# Mutations in a nanobody against RimM

The target is ribosome maturation factor RimM from Dadabacteria bacterium.

Target sequence: MALPESAKQSLVLYGKITKRHGLSGEVKMFAFGGHPETLSRVKKVYIEVPDRTEPGKFILSKVRTQKNTAILKLKGVDTPEAADGLRNLNVLVERDDLQPPGEDEYYWSDLIGLQVCTSRGETIGEVRDLIDSGGHDILVIKSSGRGREFLVPFVKRFVTAVDLDGSVITVEPVEGLLE

Starting nanobody, numbered sequentially along the chain: QVQLQESGGGLVQAGGSLRLSCAASGSIDFILIMGWYRQAPGKEREFVAGIRLDGITYYADSVKGRFTISRDNAKNTVYLQMNSLKPEDTAVYYCAVNDTPLWEIDPEDEELYNYWGQGTQVTVSS

This is the structural model for those sequences.
């Protein structure tokens, strides 16, 4: 089966369903990157459903947001049992449905894969993942070939530049790294 | 600065259980790894267990299967559940944390941790 290349590559991991909510089939979602309010402007989400190679499309009928979470009403998910069946599943959105990030804001998908260098020009690795610490995102950086991981809080005192066009993040060297 | 307060130590019979807690307070932006070390009289301090912010855990071979480390990120608190205690587990147990970028993740490296608690005594009698 041939899939539209744009549809497959245009989906961005946005959050994860953490639990059912209420008696009418609502679900609670944690928004990776901390911007659940973006969902108030989209009509649909995609959920990675077990035993399927493609995420399932769901129409959003209602969204309420609070801090890093959202409560979603999905068309066709109308009972607590149906909502509970979506627990722990990833939620994706089409990239075209996202607003451009504000200044100093970056989507996780835009950061993953960037080369990481020090301000002195040393390449230390590539961003492989992010961890949400509740107040700050933490870059998980893998060095080439060895499986080493570095954890760098994504804050300005440690991350001095993000160059999406050049595919590079610049970090401030710390004791022990340069020698 | 980060202050660490251990609690939960004491005297217990062999085969018993204890739960240690360590709460971090002070000027805390983030704590990337929390760990437990122990030092028996006449011995060097040794790694017991560590836990990353994302939940990945590490254990010394001598405690694997008997001890469980966990953390509550909202409270900046790490726990060590110690089951099936043996007289060999008798030691002062120290909490340790790191709050700077981790360029090489080796939870058994004491230099990784830049804040240490004062320790809590665990005594396991036979």
């Amino acid at each position: 089966m041939a899939l539209p290349e744009s549809a497959k590559q245009s989906l961005v991991l946005y959050g994860k369903i953490t639990k059912r909510h209420g008696l009418s089939g609502e679900v609670k979602m944690f928004a990776f990157g901390g911007h659940p309010e973006t969902l108030s402007r989209v009509k649909k989400v995609y959920i990675e459903v077990p035993d399927r190679t493609e995420p399932g499309k769901f129409i959003l009928s209602k969204v309420r947001t609070q801090k890093n979470t959202a409560i979603l009403k999905l068309k066709g998910v109308d009972t607590p049992e149906a909502a509970d069946g979506l627990r722990n599943l990833n939620v994706l959105v089409e990239r075209d449905d996202l607003q451009p990030p504000g200044e100093d804001e970056y989507y996780w998908s835009d950061l993953i894969g960037l080369q990481v260098c020090t301000s002195r020009g040393e390449t230390i690795g590539e961003v492989r993942d992010l961890i949400d610490s509740g107040g700050h995102d933490i870059l998980v950086i893998k060095s080439s070939g060895r499986g080493r991981e570095f954890l760098v809080p994504f804050v300005k005192r440690f991350v001095t530049a993000v160059d999406l066009d050049g595919s590079v993040i610049t970090v401030e060297p710390v004791e022990g790294l340069l020698e | 600065q980060v202050q660490l307060q251990e609690s939960g130590g004491g005297l217990v019979q062999a085969g018993g259980s204890l739960r240690l807690s360590c709460a971090a307070s002070g000027s805390i932006d983030f704590i990337l790894i929390m760990g437990w070390y122990r030092q028996a009289p006449g011995k060097e301090r040794e790694f017991v267990a560590g836990i990353r912010l994302d939940g990945i855990t590490y254990y010394a071979d001598s405690v694997k299967g008997r001890f469980t480390i966990s953390r509550d990120n909202a409270k900046n608190t790490v726990y060590l559940q110690m089951n099936s205690l043996k007289p060999e587990d008798t030691a002062v147990y120290y909490c340790a944390v790191n709050d700077t970028p981790l360029w090489e993740i080796d939870p058994e490296d004491e230099e990784l941790y830049n804040y240490w608690g004062q320790g809590t005594q665990v005594t396991v009698s036979s």

All structures and effects here come from a prediction model rather than measurement, and real binding may differ.

## L to I at position 53, W to L at position 103

Computed against the starting design, this candidate is positive for binding and becomes the baseline. In CDR2, I53 keeps target I131 and I138 but loses S133. In CDR3, L103 trades the tryptophan's contacts with target F150, V174 and L177 for G176. Binder I105 gains a backbone hydrogen bond to target E149, suggesting a better-seated loop, though neither mutation is isolated.

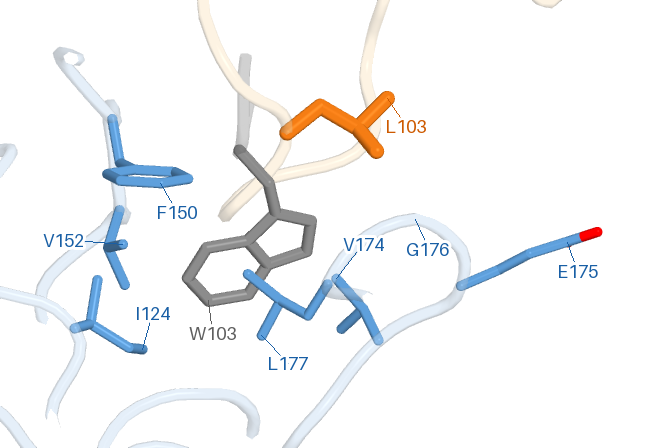
W to L at position 103 near target F150, G176 and L177, with the old side chain gray, the new one orange and target residues blue. Only one of the repeated predictions is pictured each time, with dashes for its possible hydrogen bonds; only those that persist from model to model count as bonds in the text.

## R to W at position 52

With this CDR2 mutation, binding is expected to fall far below the baseline. R52 forms a salt bridge with target E149, which neutral, bulky tryptophan cannot replace. The model finds no reliable placement for the candidate.

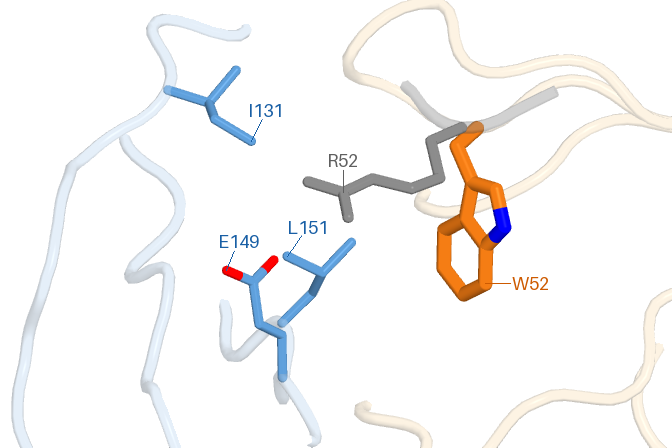
R to W at position 52, with target I131, E149 and L151.

## I to P at position 53, P to N at position 101

This candidate should bind less tightly than the baseline. Binder I53 lies against target I131 and I138, and P101 in CDR3 against target P153 and F158. Proline may distort CDR2, and polar asparagine may suit its greasy surroundings poorly, but the pose is too uncertain to tell.

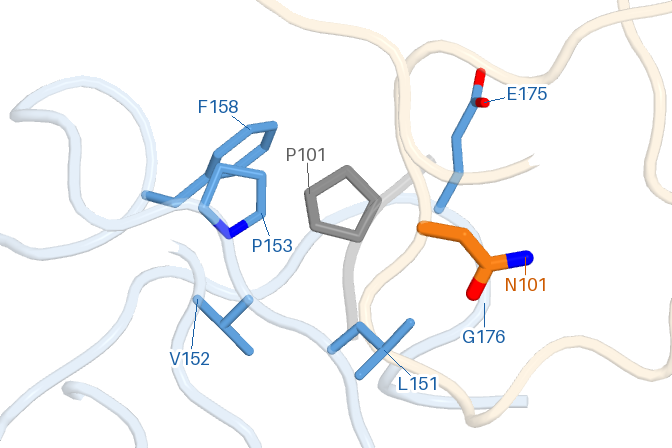
P to N at position 101, with target P153 and F158.

## I to N at position 53, L to W at position 102

Computed against the baseline, this pair is strongly negative for binding, with no dependable pose. Asparagine puts a polar group where I53 meets target isoleucines. Tryptophan adds bulk in CDR3, where L102 sits among target V152, V171, V174 and L177. Either could be responsible.

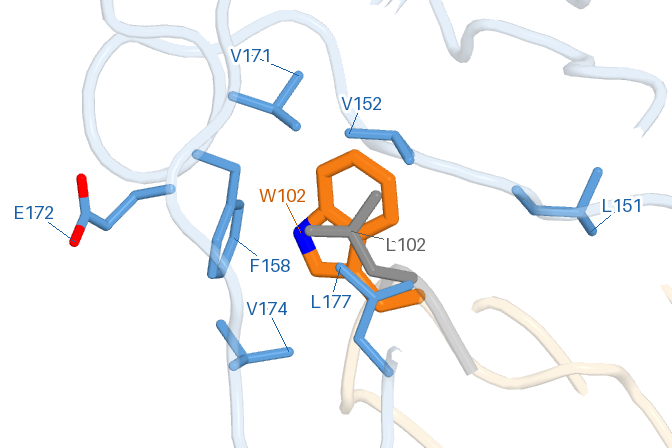
L to W at position 102, with target V152, V171, V174 and L177.

## P to G at position 101, L to W at position 102

Here binding is expected to increase, and both mutations enter the baseline. W102 spreads across target I124, F150, V152, F158, V171, P173 and L178 and hydrogen-bonds to the backbone of E172. The backbone bond to target L151 passes from binder position 102 to L103.

G101 gives up proline's packing and only grazes the target. Its flexibility may let the large ring settle in, or the previous candidate may have suffered mainly from N53.

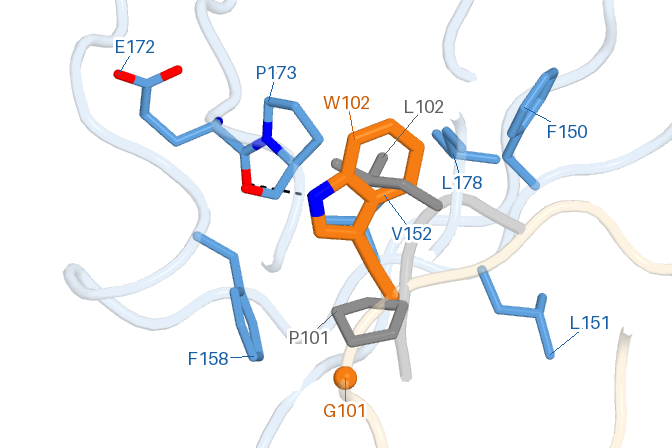
P to G at position 101 and L to W at position 102, with target F150, V152, F158 and E172.

## R to F at position 52, I to N at position 53

This variant should bind far less tightly than the baseline, and its placement is unresolved. It removes R52's salt bridge to target E149 and makes the side chain facing target I138 polar. Each change echoes an earlier large predicted loss, so their shares remain unknown.

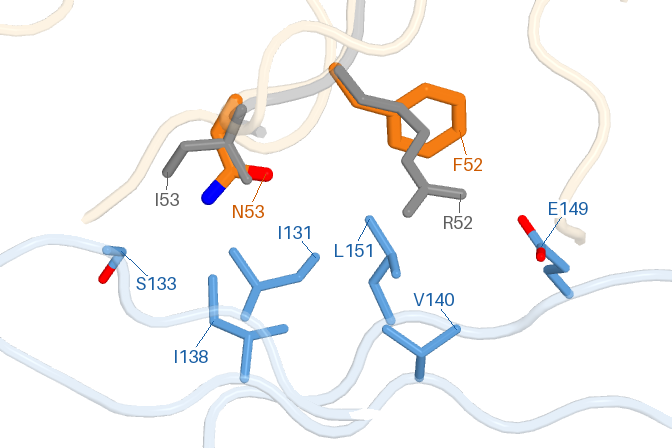
R to F at position 52 and I to N at position 53, overlaid on the earlier pose near target I138 and E149.

## L to P at position 32

The computed effect on binding is strongly negative. L32 in CDR1 rests on target L151 and P153. Proline shortens that hydrophobic reach and constrains the backbone, which may explain why no convincing complex emerges.

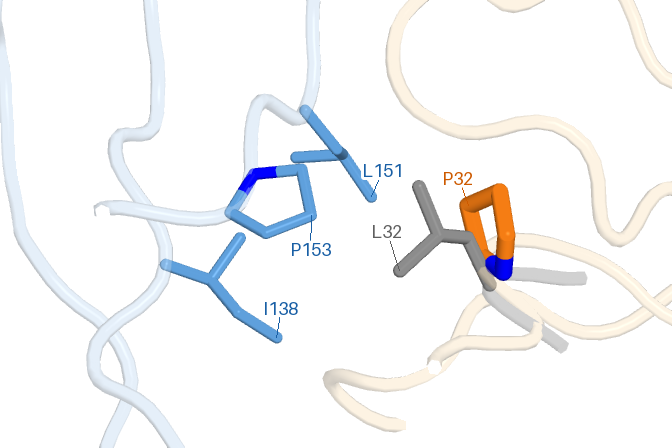
L to P at position 32, with target I138, L151 and P153.

## D to F at position 29, E to N at position 104

With this pair, binding is expected to drop below the baseline. D29 in CDR1 pairs with target R157, and E104 in CDR3 with target R148. Both replacements are neutral, so lost charge pairing is a plausible cause, although the modelled pose is unreliable.

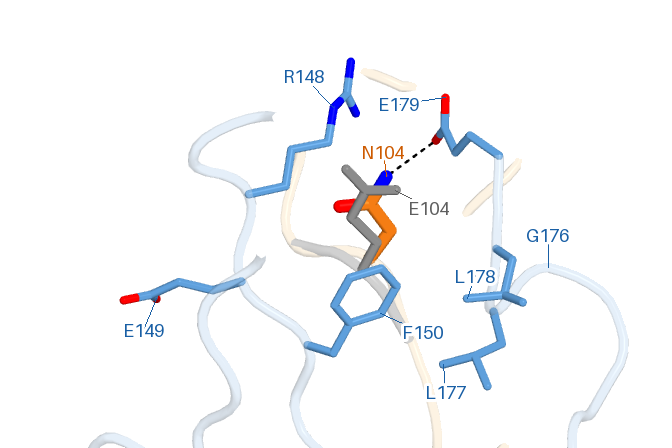
E to N at position 104, with target R148 and F150.

## W to Y at position 102

The tyrosine variant should bind less tightly than the baseline. Y102 keeps the hydrogen bond to the target E172 backbone and touches V174 and L177, but loses I124, F150, F158 and L178. The smaller ring appears to fill this hydrophobic pocket less completely.

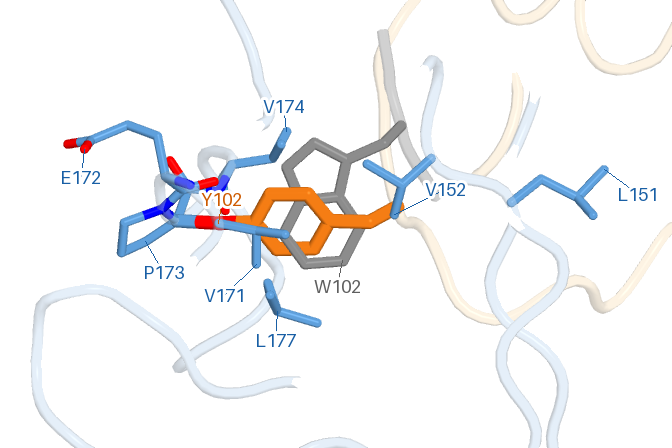
W to Y at position 102, with target V152, E172, V174 and L177.

## I to V at position 105

Computed against the baseline, this CDR3 mutation is positive for binding and is kept. V105 retains the backbone bond to target E149 and contact with L151, and now also nestles against E149. Binder L103 gains packing with target L151, and binder F30 with target V155. The shorter side chain may let the loop lie closer to the target strand.

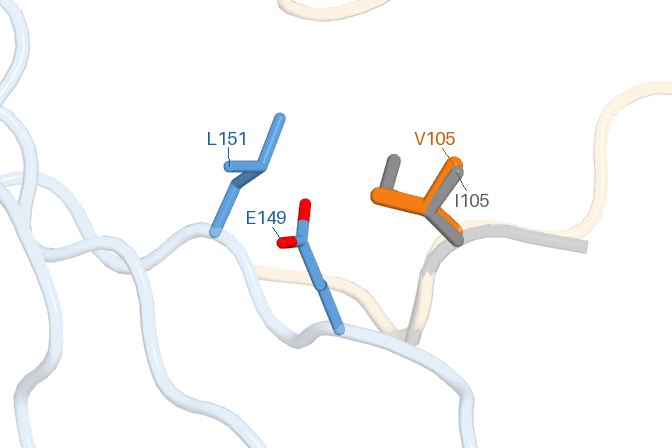
I to V at position 105, with target E149 and L151.

## D to T at position 54, W to L at position 102

Binding is expected to decrease sharply with this pair, and the model cannot settle on a complex. D54 in CDR2 touches target I131, while W102 fills the hydrophobic pocket. Leucine offers less surface and no side-chain hydrogen bond to target E172. That is a likely cost, though T54 may contribute.

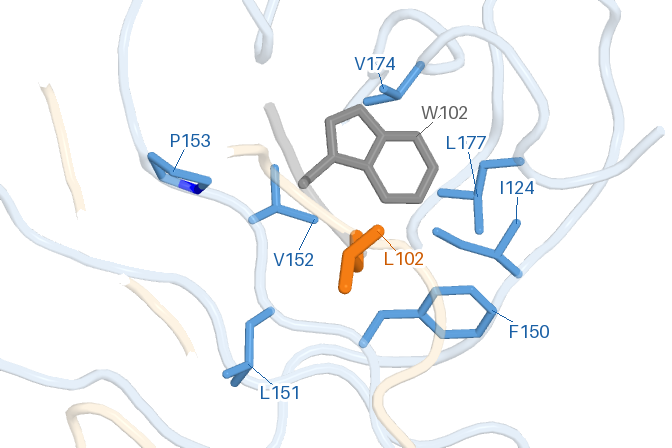
W to L at position 102, overlaid on the earlier pose near target I124, F150 and V152.

## P to L at position 107

This candidate should bind about as well as the baseline, which stays unchanged. Neither side chain at this CDR3 position makes lasting contact with the target. Binder L103 loses its packing against target L151 at no apparent cost.

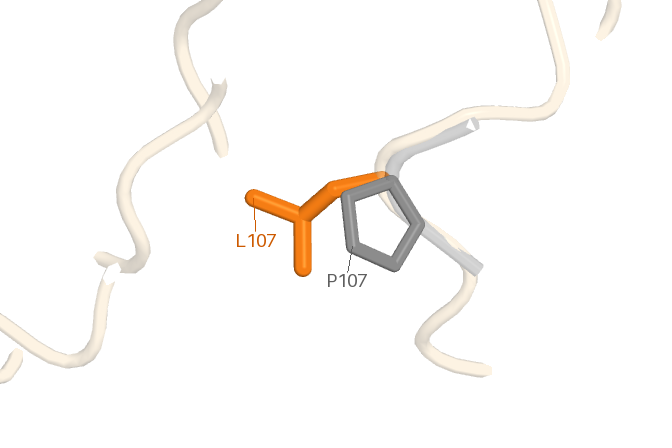
P to L at position 107, with no target residue close enough to draw.

## D to T at position 29, L to I at position 103

The computed outcome is flat for binding, so neither mutation is kept. T29 loses the salt bridge to target R157, while I103 preserves leucine's backbone bond and packing with target L151. Unless the mutations offset each other, that salt bridge looks dispensable.

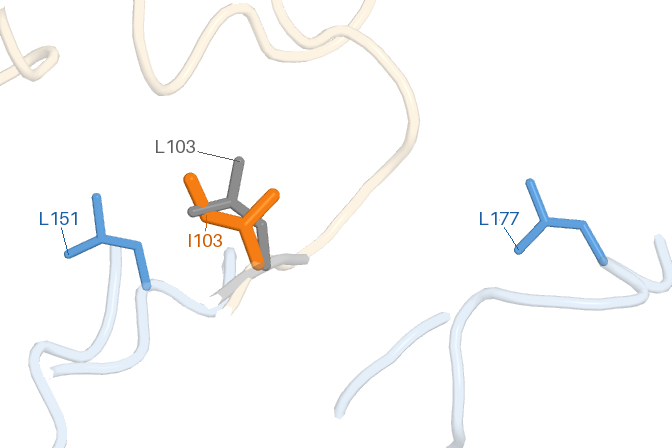
L to I at position 103, with target L151 and L177.

## D to Y at position 29, W to E at position 102

With these mutations, binding is expected to fall steeply, and no trustworthy pose remains. Y29 gives up the pairing with target R157, and E102 brings a charge to the hydrophobic pocket. Burying glutamate is costly, making it the likelier cause, although tyrosine is not tested alone.

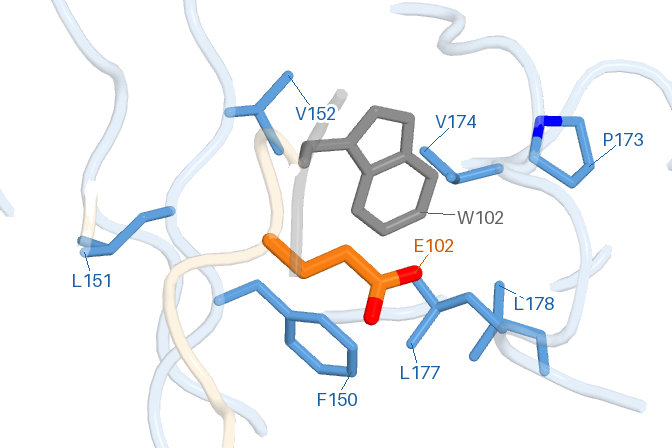
W to E at position 102, overlaid on the earlier pose near target F150, V152 and L177.

## P to L at position 107, L to R at position 112

This candidate should bind more tightly, and it becomes the baseline. L107 still makes no lasting contact, while R112, also in CDR3, brushes target G176 where leucine stayed clear. Since L107 alone is neutral, the gain points to R112, perhaps in combination with it. The contacts do not explain the improvement: binder I53 even loses target I131, and binder L103 its packing with target L151.

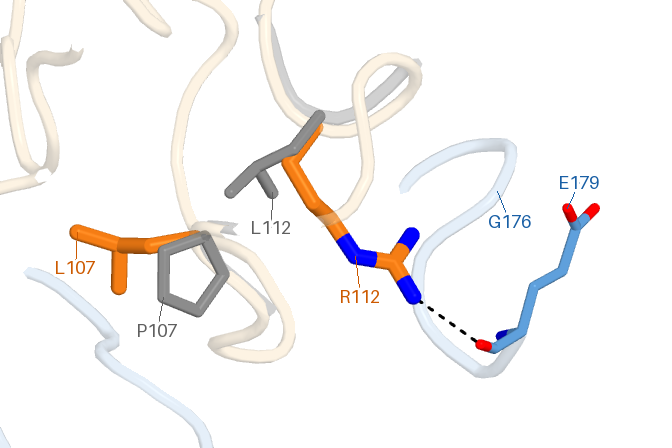
P to L at position 107 and L to R at position 112, with target G176 and E179.

## L to F at position 103

Computed against the baseline, phenylalanine is flat for binding and is not adopted. F103 keeps the backbone bond to target L151 and adds contact with L177. The salt bridge to target R148 shifts from binder E104 to D106. Position 103 seems tolerant of different hydrophobic shapes.

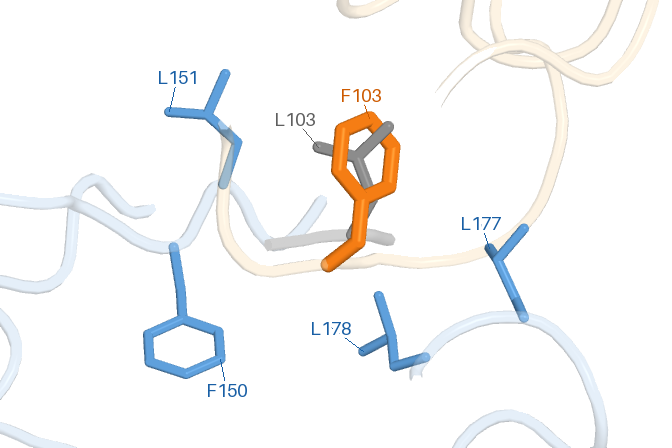
L to F at position 103, with target F150, L151 and L177.

## T to G at position 100

With this CDR3 mutation, binding is expected to increase, and G100 joins the baseline. Threonine only skims target V174, and glycine only skims F158, so contacts explain little. A second glycine just before binder W102 may ease the loop's backbone geometry.

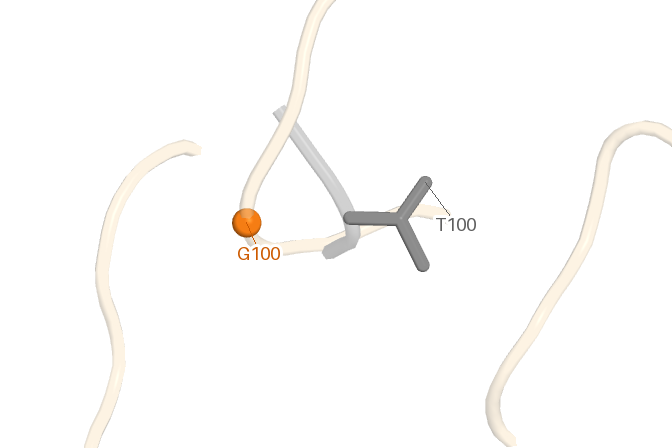
T to G at position 100, with no target residue close enough to draw.

## F to V at position 30, R to L at position 112

This variant should bind less tightly than the baseline and is set aside. F30 in CDR1 covers target H136, P153, V155 and F158, whereas V30 reaches only P153. L112 loses arginine's faint contact with target L177. Both the smaller CDR1 footprint and the loss of arginine may matter.

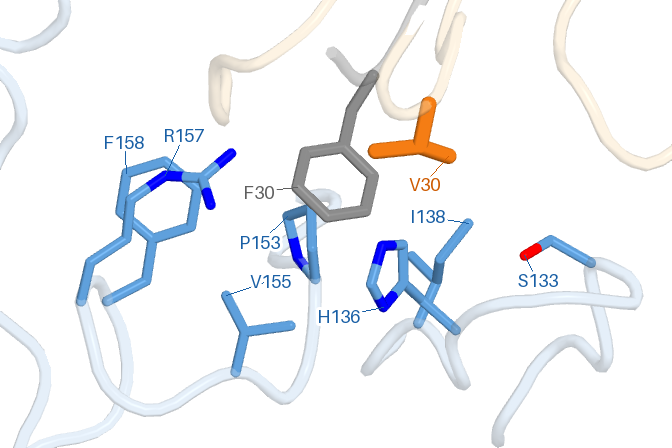
F to V at position 30, with target H136, P153, V155 and F158.

## The overall best design

The best candidate is the baseline that introduces G100. It differs from the start by carrying I53, G100, G101, W102, L103, V105, L107 and R112. It is predicted to bind far better than the starting design, with a confidently modelled interface.

Final sequence: QVQLQESGGGLVQAGGSLRLSCAASGSIDFILIMGWYRQAPGKEREFVAGIRIDGITYYADSVKGRFTISRDNAKNTVYLQMNSLKPEDTAVYYCAVNDGGWLEVDLEDEERYNYWGQGTQVTVSS

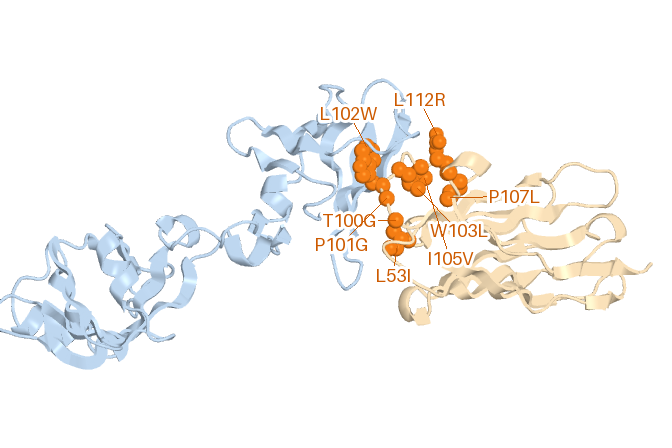
The final complex, with the target pale blue, the binder pale orange and side chains that differ from the start as orange spheres.

## What this target wants

The predictions favor tryptophan at binder position 102, filling the pocket around target I124, F150, V152, F158 and L178 and hydrogen-bonding to the E172 backbone. They also favor glycines just before it. Binder positions 103 and 105 form backbone bonds to target L151 and E149, with L, I or F acceptable at 103 and valine preferred to isoleucine at 105.

Hydrophobic binder residues F30, L32 and I53 cover the surface around target I138, L151 and P153. Binder R52 supplies a positive charge for target E149, and an acidic residue such as E104 meets target R148. Binder D29's salt bridge appears optional, while R112 is favored for unclear reasons.

The predictions argue against proline at binder position 32, aromatics at 52, and smaller or charged side chains at 102. Proline or asparagine at 53 and valine at 30 also look unfavorable, though they appear only alongside other mutations.